Side-chain requirements for a minibinder against a universal stress protein

The target is a universal stress protein from a Lentisphaerota bacterium: MPKDLNIRHILVLVDGTDSAARAVELAANLARALRARLTGLHVIELETLHQLLSANVLTPAEMEDFEGGLKESGNRHLDAARKVAHGHGVTLEAVSVTGNSELVVPREVESRGVDLLVIGAFDSSQVRFELLFRQRQQVLDHAPCPVLVAR

The starting design is a 93-residue minibinder: MKKKKKKKLKKSAKELKEAFEGLLYKLKQQFKDNLKSAWDKFKGDDPDYDDDDDDDDFDDYVEKASKKFEQLVAKFIKRAIKKIKELKKKIKR

Co-folded model of the target and the binder:
Amino acid sequence: MPKDLNIRHILVLVDGTDSAARAVELAANLARALRARLTGLHVIELETLHQLLSANVLTPAEMEDFEGGLKESGNRHLDAARKVAHGHGVTLEAVSVTGNSELVVPREVESRGVDLLVIGAFDSSQVRFELLFRQRQQVLDHAPCPVLVAR
Amino acid sequence: MKKKKKKKLKKSAKELKEAFEGLLYKLKQQFKDNLKSAWDKFKGDDPDYDDDDDDDDFDDYVEKASKKFEQLVAKFIKRAIKKIKELKKKIKR
Repeated sequence: MPKDLNIRHILVLVDGTDSAARAVELAANLARALRARLTGLHVIELETLHQLLSANVLTPAEMEDFEGGLKESGNRHLDAARKVAHGHGVTLEAVSVTGNSELVVPREVESRGVDLLVIGAFDSSQVRFELLFRQRQQVLDHAPCPVLVAR
Repeated sequence: MKKKKKKKLKKSAKELKEAFEGLLYKLKQQFKDNLKSAWDKFKGDDPDYDDDDDDDDFDDYVEKASKKFEQLVAKFIKRAIKKIKELKKKIKR
């Protein structure tokens, strides 16, 4: 039997890029059409910042300021996503999690019973950063549900 | 230096470089988001949009934010370069 023919819960990644904004719009349209729940997930990644702190490239005060700025920016992205979904007649549950995307995303998909993961496509400037490209590939490789890439 | 230790130092230098490139990307995104947010707030309060005082305040904000961003980037670049050079010296010894 096909394992997952009924999409009841959609999760969309929200990272503030233009492609993520398009992914939110697509996910909201799908959630409305399918009468599915919609969750917007923003991941605050601090691992590389901790590496820089350990290497004395960042001071503890600079790390604290930057971490606070990332949290504030993430909240703004989730608020914008909520407004976009509302404009399409869908309530978006906004979720922010600090951690490593390649571990957080599969965990949130599984624990929330997500049936479809929606993510934005990388543009050419993001592909240039090998770390970001690898993290994206790990999310794709380990997602425990179908993944839709919005262009 | 032992071959195994030298390989570990080269891996650490590569990881530090990648982490720093990630920092620059995050700083750029944060700066862009801050400017967008300030501009959206400025436009959203538009019963007084043509007030000259409001326009001067936004321009001043952009100028100060841009200078701060440039100073932060330059500072972090100098620190990262210094640390990477230190690791390269250890590899050559």

The site combines a hydrophobic surface, including target Leu52, Val57, Leu58 and Phe66, with a second patch around Phe129 and Leu132. Charged target residues such as Glu62 and Arg134 lie alongside. The binder's first helix spans both patches, while its second lies against target residues 55 to 62.

All structures and effects on binding are computed estimates, and none has been tested by experiment. Each design is compared with the reference, the best design up to that point. Edited positions always belong to the binder.

1. Glutamine 30 to leucine receives a predicted verdict of loss. Glutamine rests on target Phe66, and leucine keeps that contact while reaching Gly69 and Leu70. The broader hydrophobic contact does not explain the result, and the starting design remains the reference.

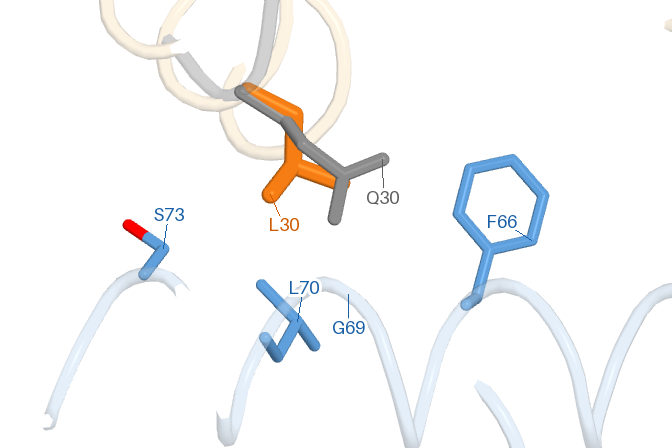
Glutamine 30 to leucine near target Phe66, Gly69 and Leu70, with the old side chain gray, the new one orange and target residues blue. These views use one predicted model apiece and draw its polar contacts as dashes; some don't hold up in repeat predictions, and the text doesn't count them.

2. What leucine 16 to methionine and tyrosine 25 to isoleucine do together is reduce predicted binding. Methionine settles against target Ala55, which leucine only grazes. Isoleucine keeps the tyrosine's contacts with target Phe129 and Leu132 but loses both packing and a hydrogen bond at Gln126, a plausible cost of a shorter side chain with no hydroxyl. Neither edit is kept.

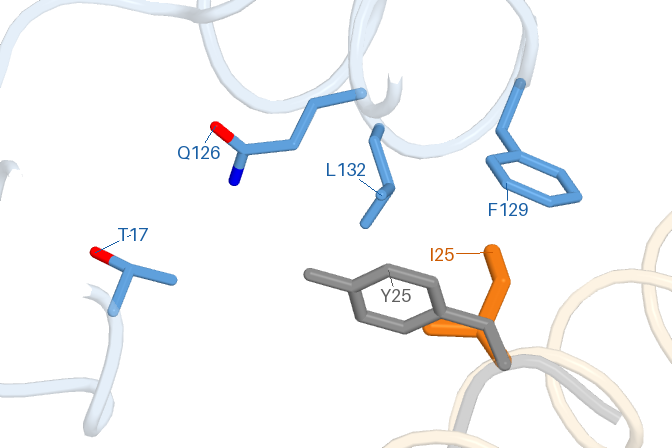
Tyrosine 25 to isoleucine beside target Gln126, Phe129 and Leu132.

3. The combination of lysine 26 to alanine, lysine 36 to tyrosine, arginine 79 to asparagine and lysine 83 to glutamine hurts predicted binding severely. No reliable placement of the binder emerges. In the reference, binder Lys26 touches target Phe66 and Lys83 touches Ala55, while Lys36 is peripheral. Binder Arg79 lies against target Val57, hydrogen-bonds to its backbone and forms a salt bridge with Glu62. Asparagine is short and uncharged, but no single edit can be blamed, and all are discarded.

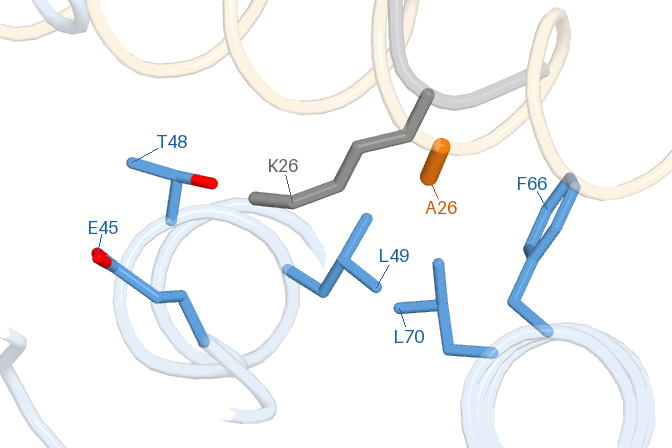
Lysine 26 to alanine near target Thr48, Leu49 and Phe66.

4. When glycine 22 to valine is introduced, the modelled complex is tighter. Glycine makes no stable contact, whereas valine packs against target Thr48, Leu131 and Leu132, and binder Phe20 gains contact with target Val57. Valine probably fills a hydrophobic space that glycine leaves empty. This design becomes the reference.

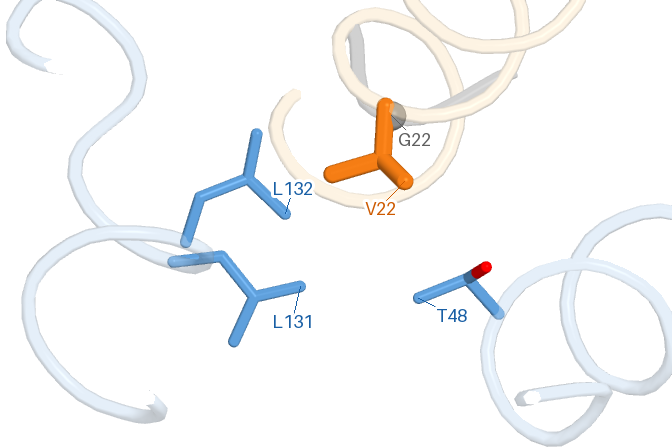
Glycine 22 to valine among target Thr48, Leu131 and Leu132.

5. For aspartate 48 to lysine with alanine 80 to phenylalanine, the computed verdict is a gain. Binder position 48 lies in a loop and has no lasting target contact in either form. Phe80 only brushes target Val57, against which alanine packs, although binder Phe20 now reaches target Leu52. These contacts offer no clear explanation. Both edits are carried forward.

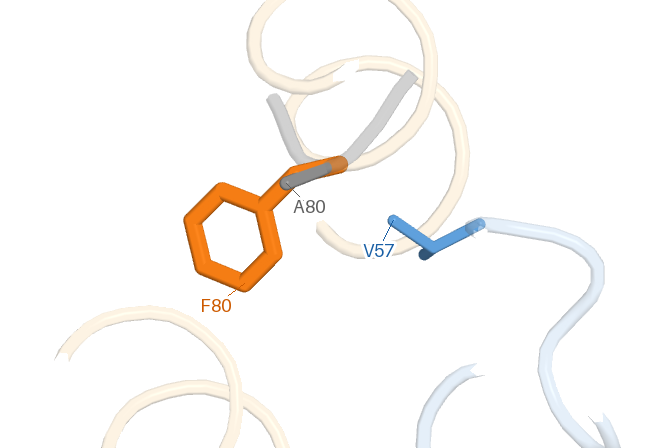
Alanine 80 to phenylalanine beside target Val57.

6. Lysine 26 to methionine and phenylalanine 76 to tryptophan leave predicted binding essentially as it was. Methionine trades a hydrogen bond to the target Glu45 backbone for contact with Leu49 and Leu70, while staying on Phe66. Tryptophan retains the packing on target Leu58 and Glu62 and adds a hydrogen bond to the latter. Gains and losses may offset each other, and the reference stands.

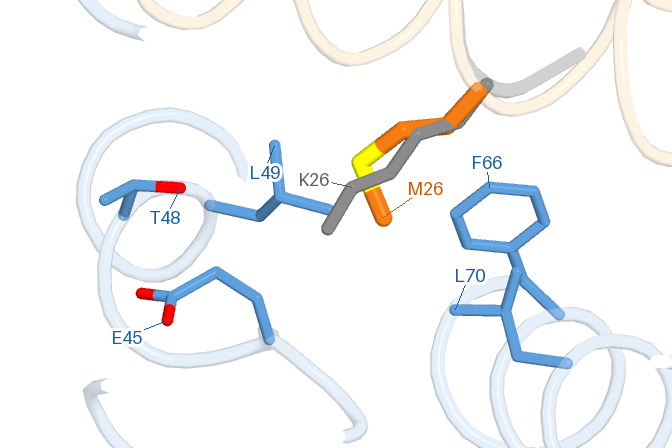
Lysine 26 to methionine near target Glu45, Leu49, Phe66 and Leu70.

7. Changing phenylalanine 20 to tryptophan, valine 22 to serine, lysine 26 to leucine and phenylalanine 76 to tyrosine hurts predicted binding. Trp20 largely withdraws from target Leu52 and Val57, and the small, polar Ser22 loses Leu131 and Leu132. Leu26 exchanges target Glu45 and Phe66 for Leu49 and Leu70, while Tyr76 adds Phe66. The lost packing at positions 20 and 22 is a likely cause, and the set is dropped.

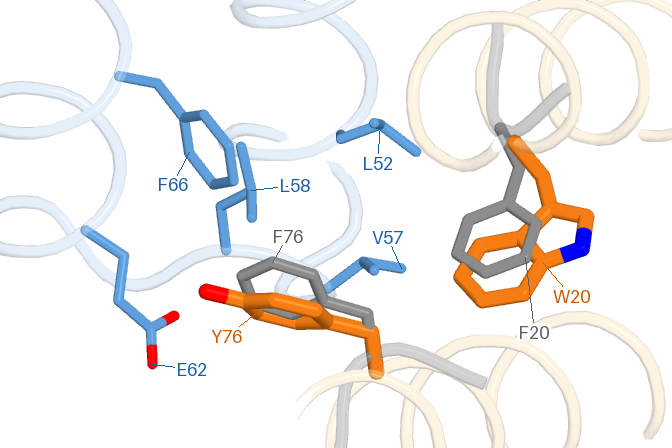
Phenylalanine 76 to tyrosine and phenylalanine 20 to tryptophan around target Leu52, Val57, Leu58, Glu62 and Phe66.

8. When glutamate 15 to glutamine, alanine 19 to threonine, leucine 23 to tyrosine and arginine 79 to alanine are introduced, the predicted complex is far weaker. Its geometry is too uncertain to interpret. Binder Glu15 is marginal in the reference, but Ala19 and Leu23 both meet target Leu52, where larger replacements might crowd. Alanine also cannot reproduce the polar bonds of Arg79. The reference is unchanged.

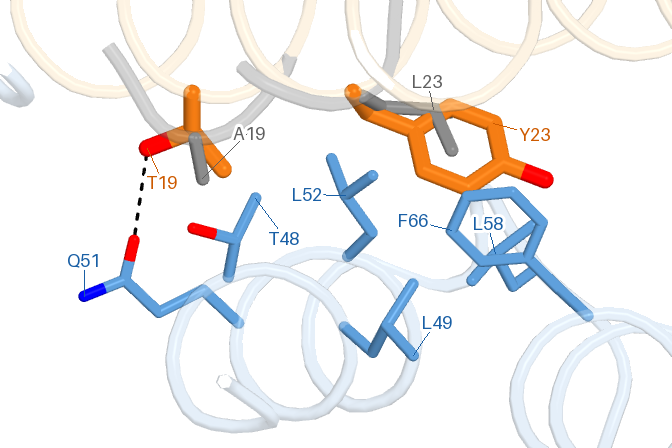
Leucine 23 to tyrosine and alanine 19 to threonine near target Thr48, Gln51, Leu52 and Phe66.

9. Alanine 19 to tyrosine, tyrosine 25 to leucine, asparagine 34 to glutamine and arginine 79 to valine register as a large predicted loss. Again the binder has no dependable position. The edits disturb the contacts of Ala19, the packing of Tyr25 across target Ser125, Gln126, Phe129 and Leu132, and a hydrogen bond from Asn34 to target Arg76. Replacement of binder Arg79 is common to all three unplaced designs, which makes it a suspect. None of these edits is retained.

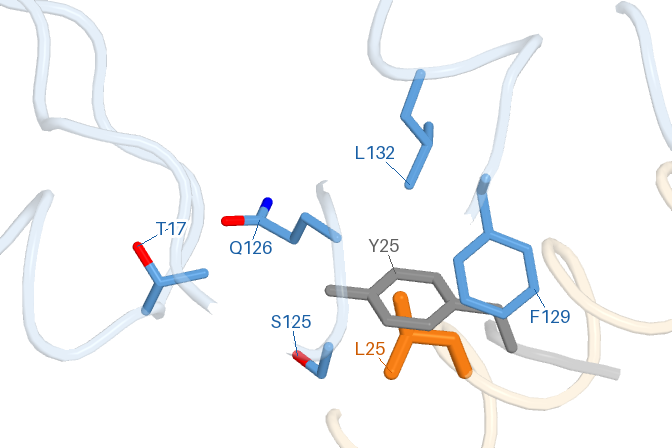
Tyrosine 25 to leucine beside target Ser125, Gln126, Phe129 and Leu132.

10. The effect of glutamate 18 to histidine with arginine 79 to lysine is to reduce predicted binding sharply. Histidine gives up a salt bridge to target Arg134, though it escapes the like charge of Glu130, hydrogen-bonds to that residue and touches Leu131. Lysine keeps every kind of contact that arginine makes. The cost may lie in the lost bridge or in lysine's more limited hydrogen-bonding geometry, and the pair is set aside.

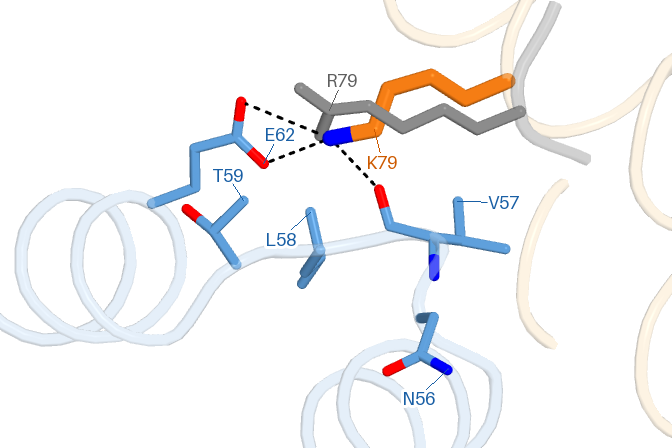
Arginine 79 to lysine near target Val57 and Glu62.

11. The arginine 79 to glutamate edit, made alone, greatly hurts predicted binding. Glutamate still touches target Val57 but forms neither the backbone hydrogen bond nor the salt bridge with Glu62. A carboxylate cannot donate that bond and would be expected to repel Glu62. This design isolates the importance of position 79, and arginine stays.

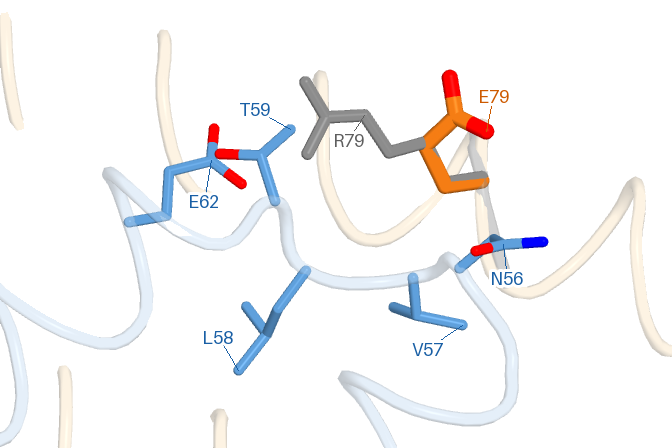
Arginine 79 to glutamate near target Val57 and Glu62.

12. With glutamate 18 to arginine, phenylalanine 20 to methionine, valine 22 to alanine and leucine 27 to valine, the modelled complex is much weaker. Arg18 faces target Arg134 with a like charge in place of a salt bridge. Met20 scarcely reaches target Leu52 and Val57, and Ala22 loses Leu131 and Leu132, while Val27 remains on Phe66. Repulsion and reduced packing probably both contribute, and the reference is kept.

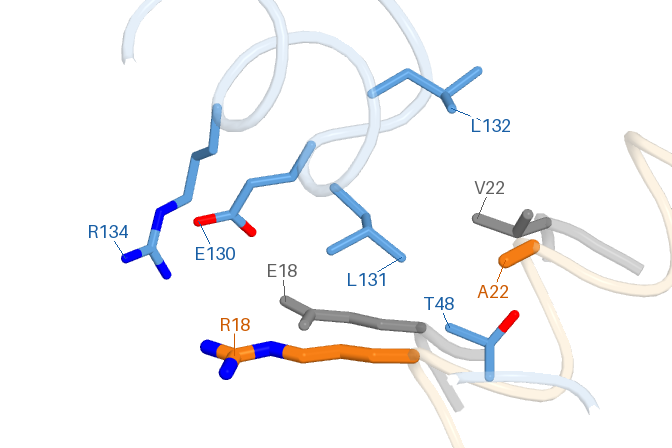
Glutamate 18 to arginine and valine 22 to alanine near target Thr48, Leu131, Leu132 and Arg134.

13. Alanine 19 to tyrosine, glutamate 21 to arginine, lysine 26 to arginine and lysine 75 to serine yield a computed verdict of loss. Tyr19 is accommodated and adds target Leu131, so bulk alone is not prohibitive here. Arg21, however, approaches the like charge of target Arg128, and Arg26 keeps Glu45 but leaves Phe66. Ser75 loses the salt bridge to target Glu62, and binder Glu18 loses its bridge to Arg134. Poorer charge pairing may outweigh the added packing, and the edits are discarded.

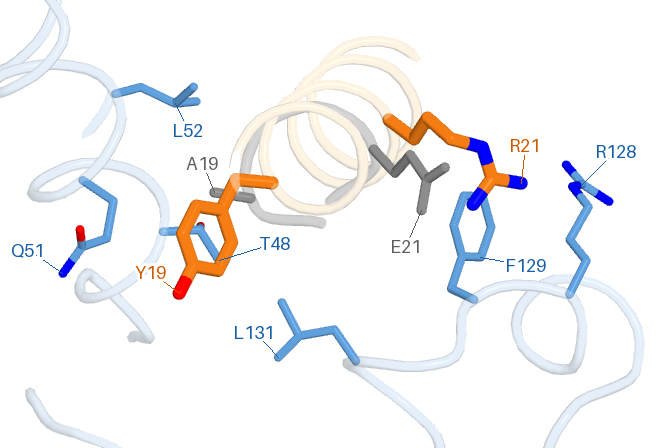
Alanine 19 to tyrosine and glutamate 21 to arginine near target Gln51, Leu52, Arg128, Phe129 and Leu131.

14. Glutamate 21 to aspartate, lysine 26 to methionine, leucine 27 to alanine and asparagine 34 to glutamine leave predicted binding about where it was. Asp21 and Ala27, though shorter, still touch target Phe129 and Phe66 respectively. Met26 again exchanges the bond to target Glu45 for hydrophobic contacts, and Gln34 loses the bond to target Arg76. These positions appear fairly tolerant, and the reference does not change.

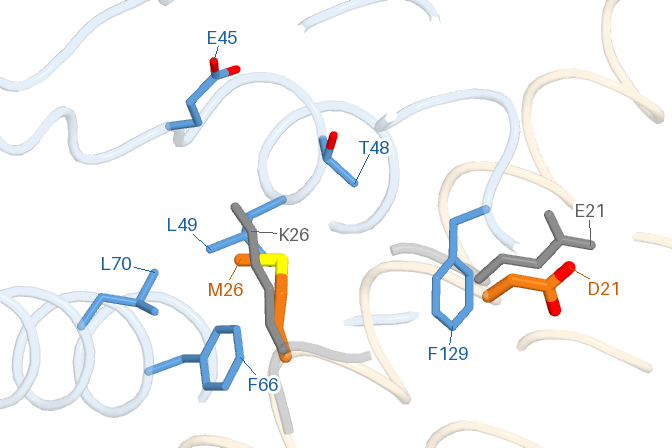
Lysine 26 to methionine and glutamate 21 to aspartate near target Glu45, Leu49, Phe66 and Phe129.

15. The set of alanine 19 to arginine, lysine 26 to methionine, glutamine 30 to leucine and phenylalanine 76 to tryptophan helps predicted binding. Arg19 keeps alanine's packing on target Thr48, Gln51 and Leu52, extends to Leu131, and hydrogen-bonds to Thr48 and Gln51. Met26, Leu30 and Trp76 all meet target Phe66, and Trp76 also bonds to Glu62. Arg19 is the likeliest contributor, since the other edits bring no gain in designs 1 and 6, but it is never tested alone. All four are carried forward.

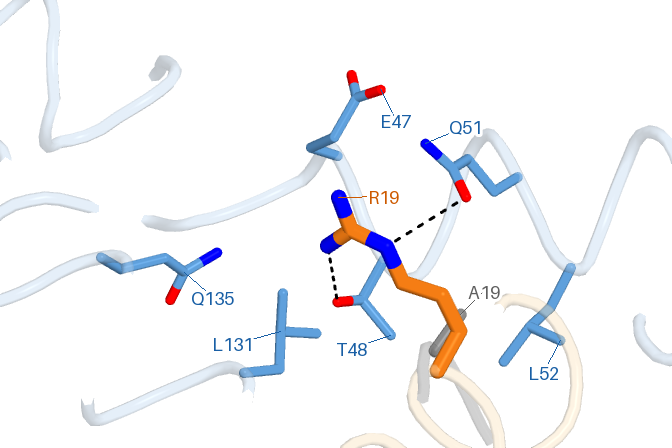
Alanine 19 to arginine among target Thr48, Gln51, Leu52 and Leu131.

Design 15 is the best overall, with a confidently modelled interface and far stronger predicted binding than the start. It carries the edits of designs 4, 5 and 15, and its sequence is: MKKKKKKKLKKSAKELKERFEVLLYMLKQLFKDNLKSAWDKFKGDDPKYDDDDDDDDFDDYVEKASKKFEQLVAKWIKRFIKKIKELKKKIKR

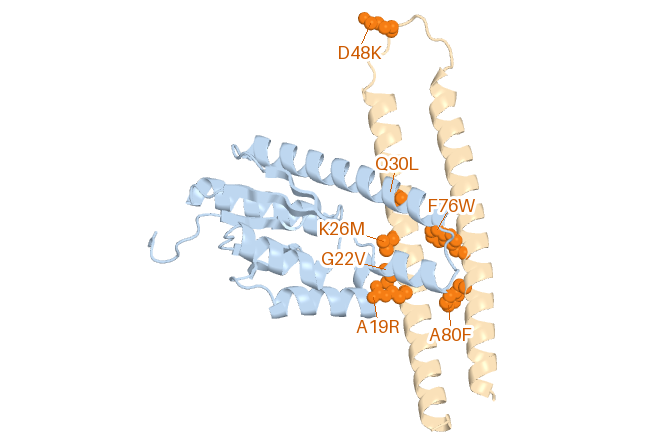
The final complex, with the target pale blue, the binder pale orange and side chains that differ from the start as orange spheres.

The clearest preferences in the predictions are for binder Arg79, bridging the target Val57 backbone and Glu62, and a hydrophobic residue such as valine at position 22, large enough to reach target Leu131 and Leu132. Evidence from combined edits also favors binder Glu18 opposite target Arg134, Phe20 on Val57, and Tyr25 across Gln126, Phe129 and Leu132. A long hydrogen-bond donor at position 19 appears to suit target Thr48 and Gln51. Hydrophobic side chains at binder positions 23, 26, 27, 30 and 76 surround target Phe66 in the final design, although extra contact there is no guarantee of a gain. The predictions disfavor replacing Arg79, shrinking Val22 or Tyr25, and placing positive charges at positions 18 and 21, near the target's arginines.